Minibinder design against Listeria methylated-DNA--[protein]-cysteine S-methyltransferase

The binder covered a patch on Listeria methylated-DNA--[protein]-cysteine S-methyltransferase made up of a helix, the loop leading into it and the nearby N-terminus. Acidic side chains lay there beside a small nonpolar stretch, and the 64-residue binder met them with two helices. All structures and binding outcomes here were computed, not measured.

Target sequence: MIEYDEFGPARLFFAVREDKLIFVSGCECGEKELQDWLAKHFPAEQTVRVELPVFREWLRAYFAGEKVGIPPYGLTGTAFQKQVWEALFEVHRGETISYTALAEKIGKKSAVRAVASAVGKNPLLIVCPCHRIIGKNGTLHGYRGGLAMKKRLLELEQSN

Starting binder, the first baseline: MSEKERIVKEKLEEKESYRKRTLERIKEVRKSGKPDAKELVKRLKRRLKSYERYIPESIKRVLQ

This is the structural model for those sequences.
Amino acid sequence: MIEYDEFGPARLFFAVREDKLIFVSGCECGEKELQDWLAKHFPAEQTVRVELPVFREWLRAYFAGEKVGIPPYGLTGTAFQKQVWEALFEVHRGETISYTALAEKIGKKSAVRAVASAVGKNPLLIVCPCHRIIGKNGTLHGYRGGLAMKKRLLELEQSN
Amino acid sequence: MSEKERIVKEKLEEKESYRKRTLERIKEVRKSGKPDAKELVKRLKRRLKSYERYIPESIKRVLQ
Repeated sequence: MIEYDEFGPARLFFAVREDKLIFVSGCECGEKELQDWLAKHFPAEQTVRVELPVFREWLRAYFAGEKVGIPPYGLTGTAFQKQVWEALFEVHRGETISYTALAEKIGKKSAVRAVASAVGKNPLLIVCPCHRIIGKNGTLHGYRGGLAMKKRLLELEQSN
Repeated sequence: MSEKERIVKEKLEEKESYRKRTLERIKEVRKSGKPDAKELVKRLKRRLKSYERYIPESIKRVLQ
């Protein structure tokens, strides 16, 4: 059984499996995005909407500028994708690095486009901080939650 | 009242509100007759107990 909930007003949806966070949506289209993702990756699992107050509090604290840890999480993806996503946790609040620097960090300097593709498929928006990866010239490029959301997260992290 | 005391009071009120809503949901799920009702009630009860014991980091500093 997969449990899922909403955090508003941003309308972020998120899912928990075996007491681990497995998906965080973008803003404004979150429920459809979450349901489509669950249907693809866990088609046989029963899903239920419940209140998940611990992660709601994590999100509240994050948006309030409070220091937050990394909640228990589970990654769904290929070994390469997981390698990229695990490295994102090392990029701290208020920091940004380039896609090239991320690829170098994991020993994949020759595969920057593949690294960028994996960054774009990050299942755990905000928690796994793919919004902190930008182009060398400051260009945002892309974000699964949309560039408006990426810009807002970067602005929040700079002001705190 | 200090800012820390206000934060603690607000969190206790949130826990009580969550408890009330969750108990009401348990009653509704039991009445629904749905095939998954027993499993969902079990999870809601576990979640209620787990959150009752949860202490946010901001509160830990005040209580210790």

Round 1. When it came to Tyr18→Ile + Arg25→Trp, predicted binding got much worse. Binder Tyr18 had rested against target Glu51 and Pro53, and Arg25 had hydrogen-bonded to the backbone of target Arg49. The variant had no reliable docking position, and the loss could not be assigned to either mutation.

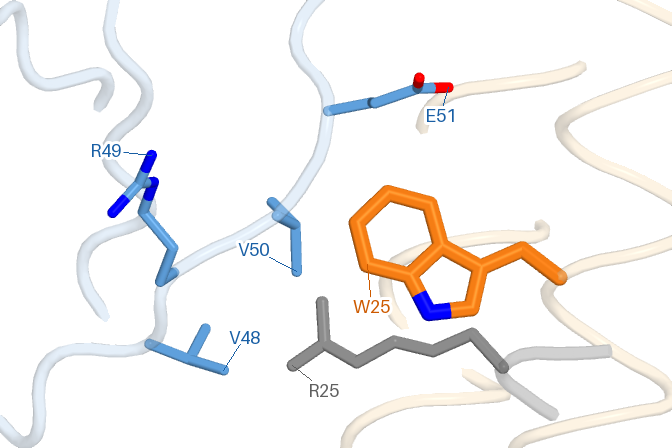
Arg25→Trp near target Val48, Arg49, Val50 and Glu51, with the old side chain gray, the new one orange and target residues blue. Only one of the repeated predictions is pictured each time, with dashes for its possible hydrogen bonds; the discussion ignores those that don't recur across predictions.

Round 2. With Arg25→Trp alone, the binder was expected to hold the target less avidly than the baseline did. Its placement was again uncertain. A rigid indole probably could not reproduce the hydrogen bond that the long, flexible arginine had made to the target's Arg49 backbone.

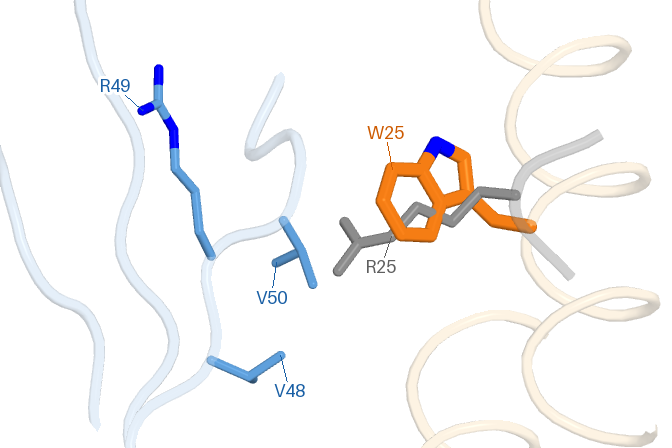
Arg25→Trp beside target Val48, Arg49 and Val50.

Round 3. For the Arg25→Glu variant, predicted affinity fell sharply, and no dependable pose emerged. Glutamate cannot donate a hydrogen bond to a backbone carbonyl, and it brought negative charge toward an acidic patch. Either could have contributed.

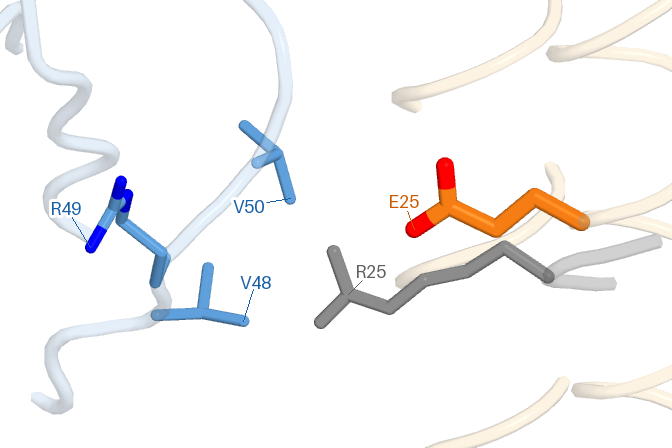
Arg25→Glu beside target Val48, Arg49 and Val50.

Round 4. Against the baseline, Arg21→Gln + Arg25→Ser was predicted to give a far poorer binder. Binder Arg21 had formed a salt bridge with target Glu51, although it also sat near the like charge of target Arg56. Removing both arginines left the docking unresolved, perhaps because the first helix lost two polar anchors at once.

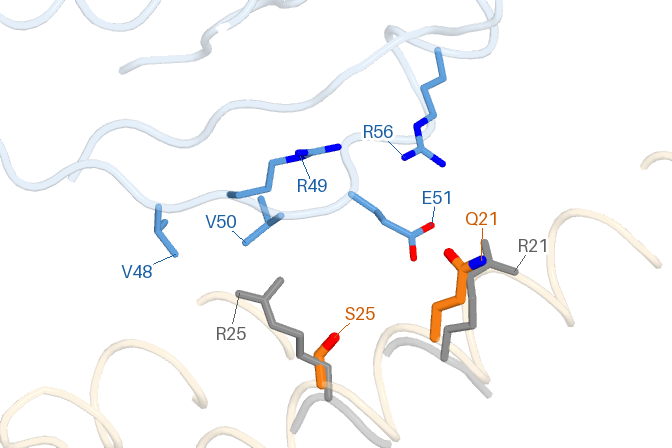
Arg21→Gln + Arg25→Ser laid onto the baseline pose, near target Arg49, Glu51 and Arg56.

Round 5. As for Lys11→Gln + Arg43→Tyr, modelled binding got much worse. Binder Lys11 had paired with target Glu57, close to the positive Arg60, while binder Arg43 had paired with target Glu3 and leaned on Met1. Neutral replacements could form neither salt bridge, which may explain why the variant found no settled position.

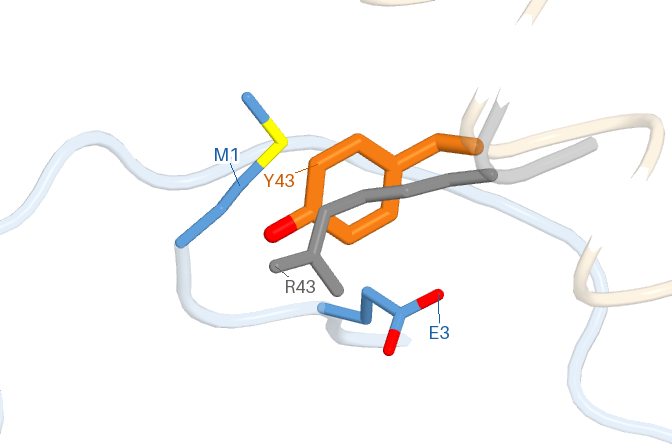
Arg43→Tyr beside target Met1 and Glu3.

Round 6. With Tyr18→Phe + Tyr51→Gln, the binder was expected to bind far less avidly. Both binder tyrosines had packed on target Pro53, and the variant could not be placed with confidence. Phenylalanine kept a ring whereas glutamine gave one up, making position 51 the likelier cause, though this pair alone could not establish that.

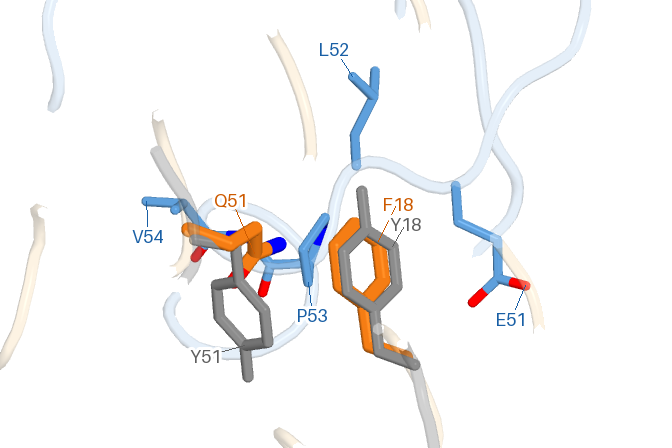
Tyr18→Phe + Tyr51→Gln laid onto the baseline pose, around target Glu51, Pro53 and Val54.

Round 7. For Arg21→Trp + Arg47→Gln, computed affinity dropped steeply. Binder Arg47 had bridged target Glu3 and Asp19 and touched Leu52, while Arg21 had paired with target Glu51. No trustworthy pose remained, plausibly because each helix had lost a charge that complemented the target.

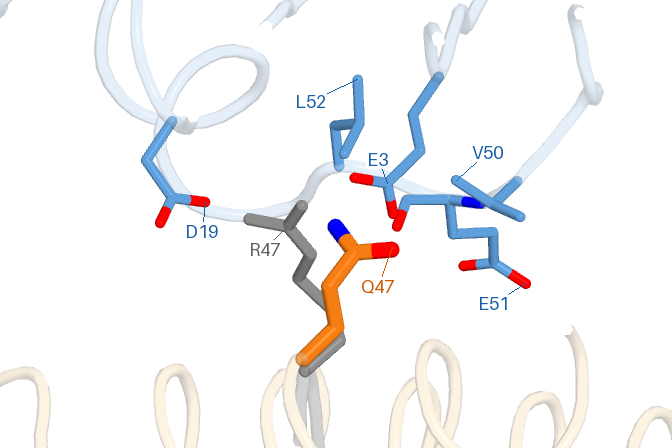
Arg47→Gln laid onto the baseline pose, near target Glu3, Asp19 and Leu52.

Round 8. Glu10→Tyr + Lys42→Arg was predicted to make a better binder, and the variant became the baseline. Neither position touched the target consistently before or after, so the contacts did not explain the gain.

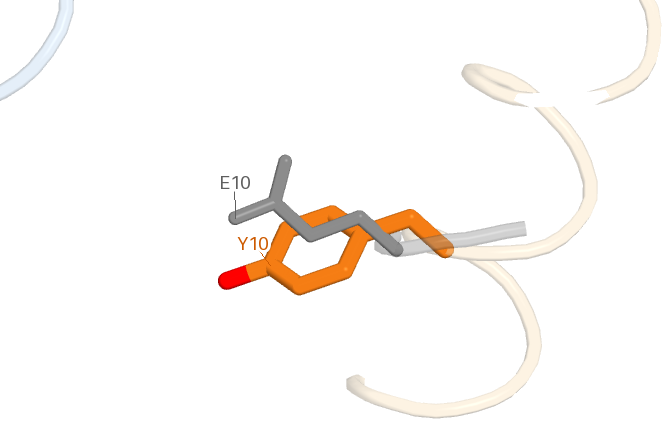
Glu10→Tyr, with no target residue close enough to draw.

Round 9. In the case of Tyr51→Phe, predicted binding got much worse. Binder Tyr51 had lain against target Pro53 and Val54, and the variant's docking was uncertain. Only a hydroxyl had been removed, and no hydrogen bond from it to the target accounted for so large an effect.

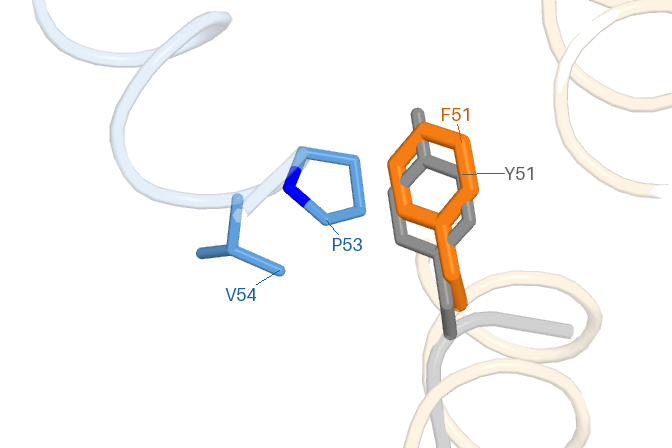
Tyr51→Phe beside target Pro53 and Val54.

Round 10. With Lys31→Ala + Tyr51→Phe, the binder was expected to bind much less avidly than the baseline. This time Phe51 was seen packing on target Pro53 and Val54, as tyrosine had. Binder position 31 made no lasting contact with either side chain, leaving the drop unexplained.

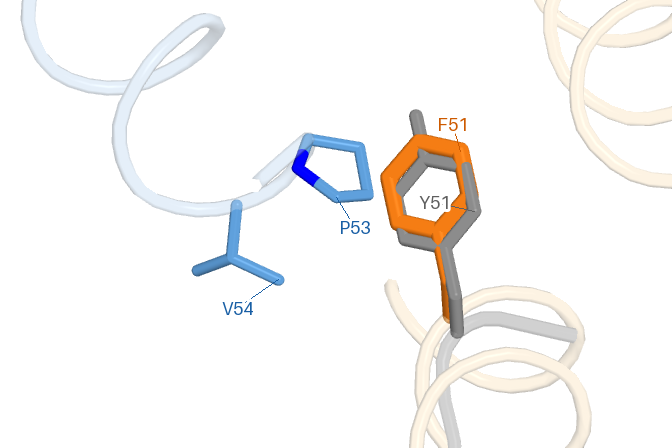
Tyr51→Phe against target Pro53 and Val54.

Round 11. For Tyr51→Phe + Pro56→Ala, predicted affinity rose, and both mutations entered the baseline. Phe51 kept the packing on target Pro53 and Val54, while Ala56 gave up the proline's contact with target Glu57. The binder shifted, so that its Tyr10 now packed on target Arg60 and its Lys11 gained a salt bridge to target Glu66. Binder Arg25 lost its backbone hydrogen bond, and binder Asp36 and Glu39 left target Met1.

Since Tyr51→Phe alone had fared badly, Pro56→Ala made the difference in this background, though it was never tried by itself. Proline disrupts helical hydrogen bonding, so alanine may have let the second helix settle differently.

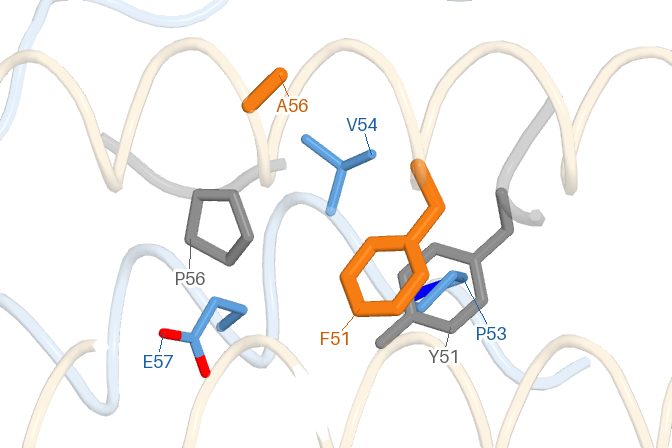
Tyr51→Phe + Pro56→Ala near target Pro53, Val54 and Glu57.

Round 12. Against the new baseline, Tyr18→Lys + Tyr54→Gln was predicted to leave a far poorer binder. Binder Tyr18 had covered target Glu51 and Pro53, and Tyr54 had covered target Val54 and Glu57. The variant lacked a convincing pose, probably because flexible polar chains replaced two broad packing surfaces.

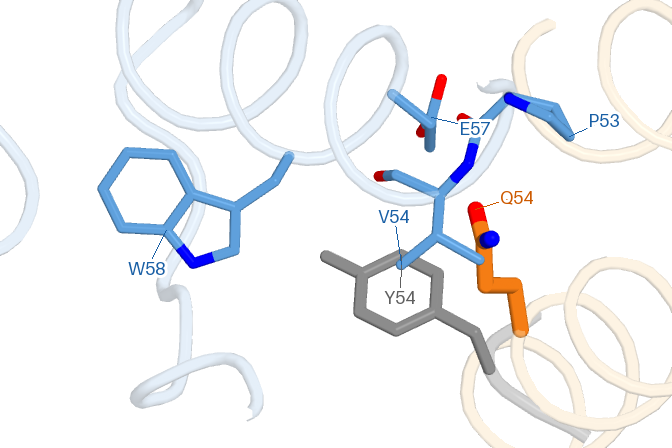
Tyr54→Gln laid onto the baseline pose, near target Pro53, Val54, Glu57 and Trp58.

Round 13. When it came to Leu44→Ala, modelled binding got better, and the mutation was carried forward. Binder Leu44 had touched target Val50 in the starting design but by now had no steady contact, and neither did alanine. Binder Arg43 regained its salt bridge to target Glu3, so the smaller side chain may have helped indirectly by letting the helix adjust.

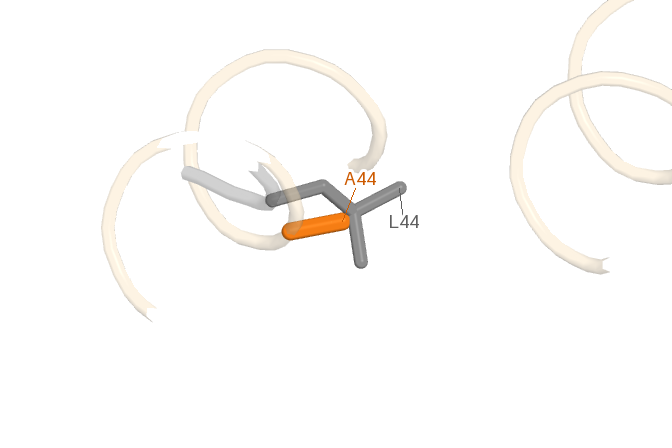
Leu44→Ala, with no target residue close enough to draw.

Round 14. With Arg21→His, the binder was expected to bind less avidly. The salt bridge to target Glu51 disappeared, and histidine, shorter and mostly uncharged, made no stable contact in its place. A new contact between binder Tyr54 and target Trp58 evidently did not compensate.

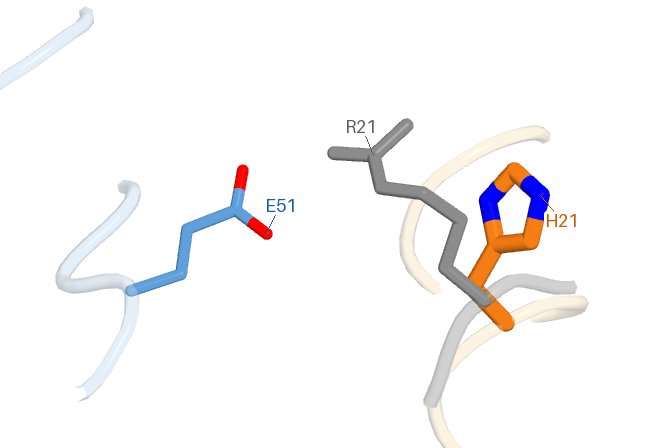
Arg21→His beside target Glu51.

Round 15. For Arg47→Gln, computed affinity fell a long way. Binder Arg47 had by now been pairing with target Glu3 and packing on Val50, whereas glutamine kept only a hydrogen bond to Glu3. This suggested that the site needed arginine's charge and reach, and that polarity alone was insufficient.

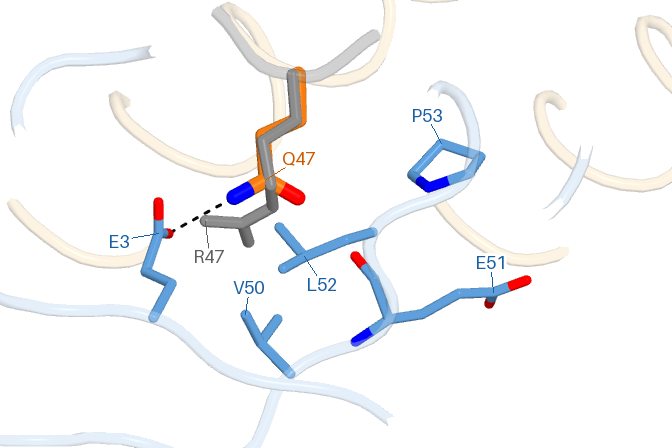
Arg47→Gln near target Glu3, Val50 and Leu52.

Round 16. Tyr18→Leu + Phe51→Met was predicted to yield a much poorer binder, with no well-defined docking position. Binder Tyr18 had packed on target Glu51 and Pro53, and Phe51 on target Pro53, Val54 and Glu57. Both replacements were hydrophobic, so flat aromatic shape probably mattered in at least one of these positions.

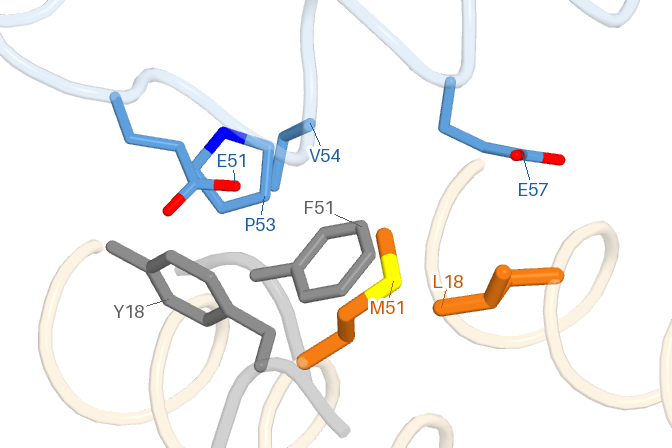
Phe51→Met + Tyr18→Leu around target Glu51, Pro53, Val54 and Glu57.

Round 17. As for Tyr18→Phe, predicted binding stayed about where it was, and the baseline kept its tyrosine. Phe18 made the same contacts with target Glu51 and Pro53, and binder Tyr54 picked up target Trp58. The hydroxyl at position 18 therefore seemed dispensable.

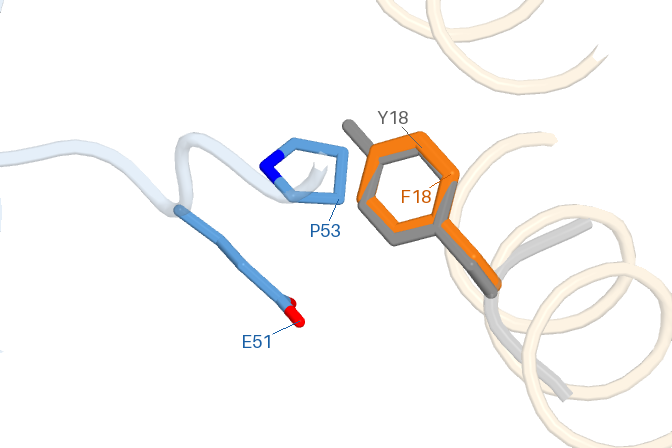
Tyr18→Phe against target Glu51 and Pro53.

The best design was the one from round 13, carrying Glu10→Tyr + Lys42→Arg + Leu44→Ala + Tyr51→Phe + Pro56→Ala. It was predicted to bind far better than the starting design, with a confidently modelled interface.

Final binder: MSEKERIVKYKLEEKESYRKRTLERIKEVRKSGKPDAKELVRRAKRRLKSFERYIAESIKRVLQ

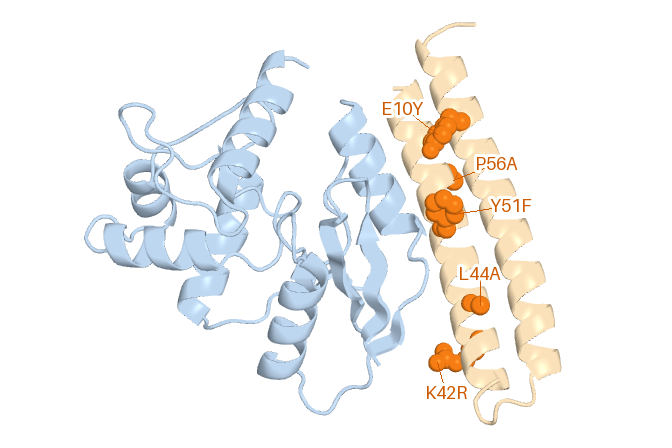
The final complex, with the target pale blue, the binder pale orange and side chains that differ from the start as orange spheres.

The predictions favored an aromatic center, with binder positions 18, 51 and 54 covering target Glu51, Pro53, Val54 and Glu57. Tyrosine or phenylalanine served at 18, while phenylalanine at 51 was favored only together with alanine at 56. Every variant that gave up one of these rings scored much worse, although each carried a second mutation.

Around that center, the models favored long, positive side chains facing the target's acids. The clearest evidence was for binder Arg47 on target Glu3 and binder Arg21 on target Glu51. Binder Lys11 also paired with target Glu57 and Glu66, Arg43 with Glu3, and Arg46 with Asp19, but none was tested alone. At the edge, binder Ile7, Tyr10 and Arg61 packed on target Glu66, Arg60 and Lys67–Val68, respectively. Arg25 mattered in the starting pose but had no contact in the final one, and alanine was preferred to leucine at binder position 44. The changes the predictions most consistently disfavored were neutralizing the salt-bridging arginines and replacing the central rings with polar or aliphatic side chains.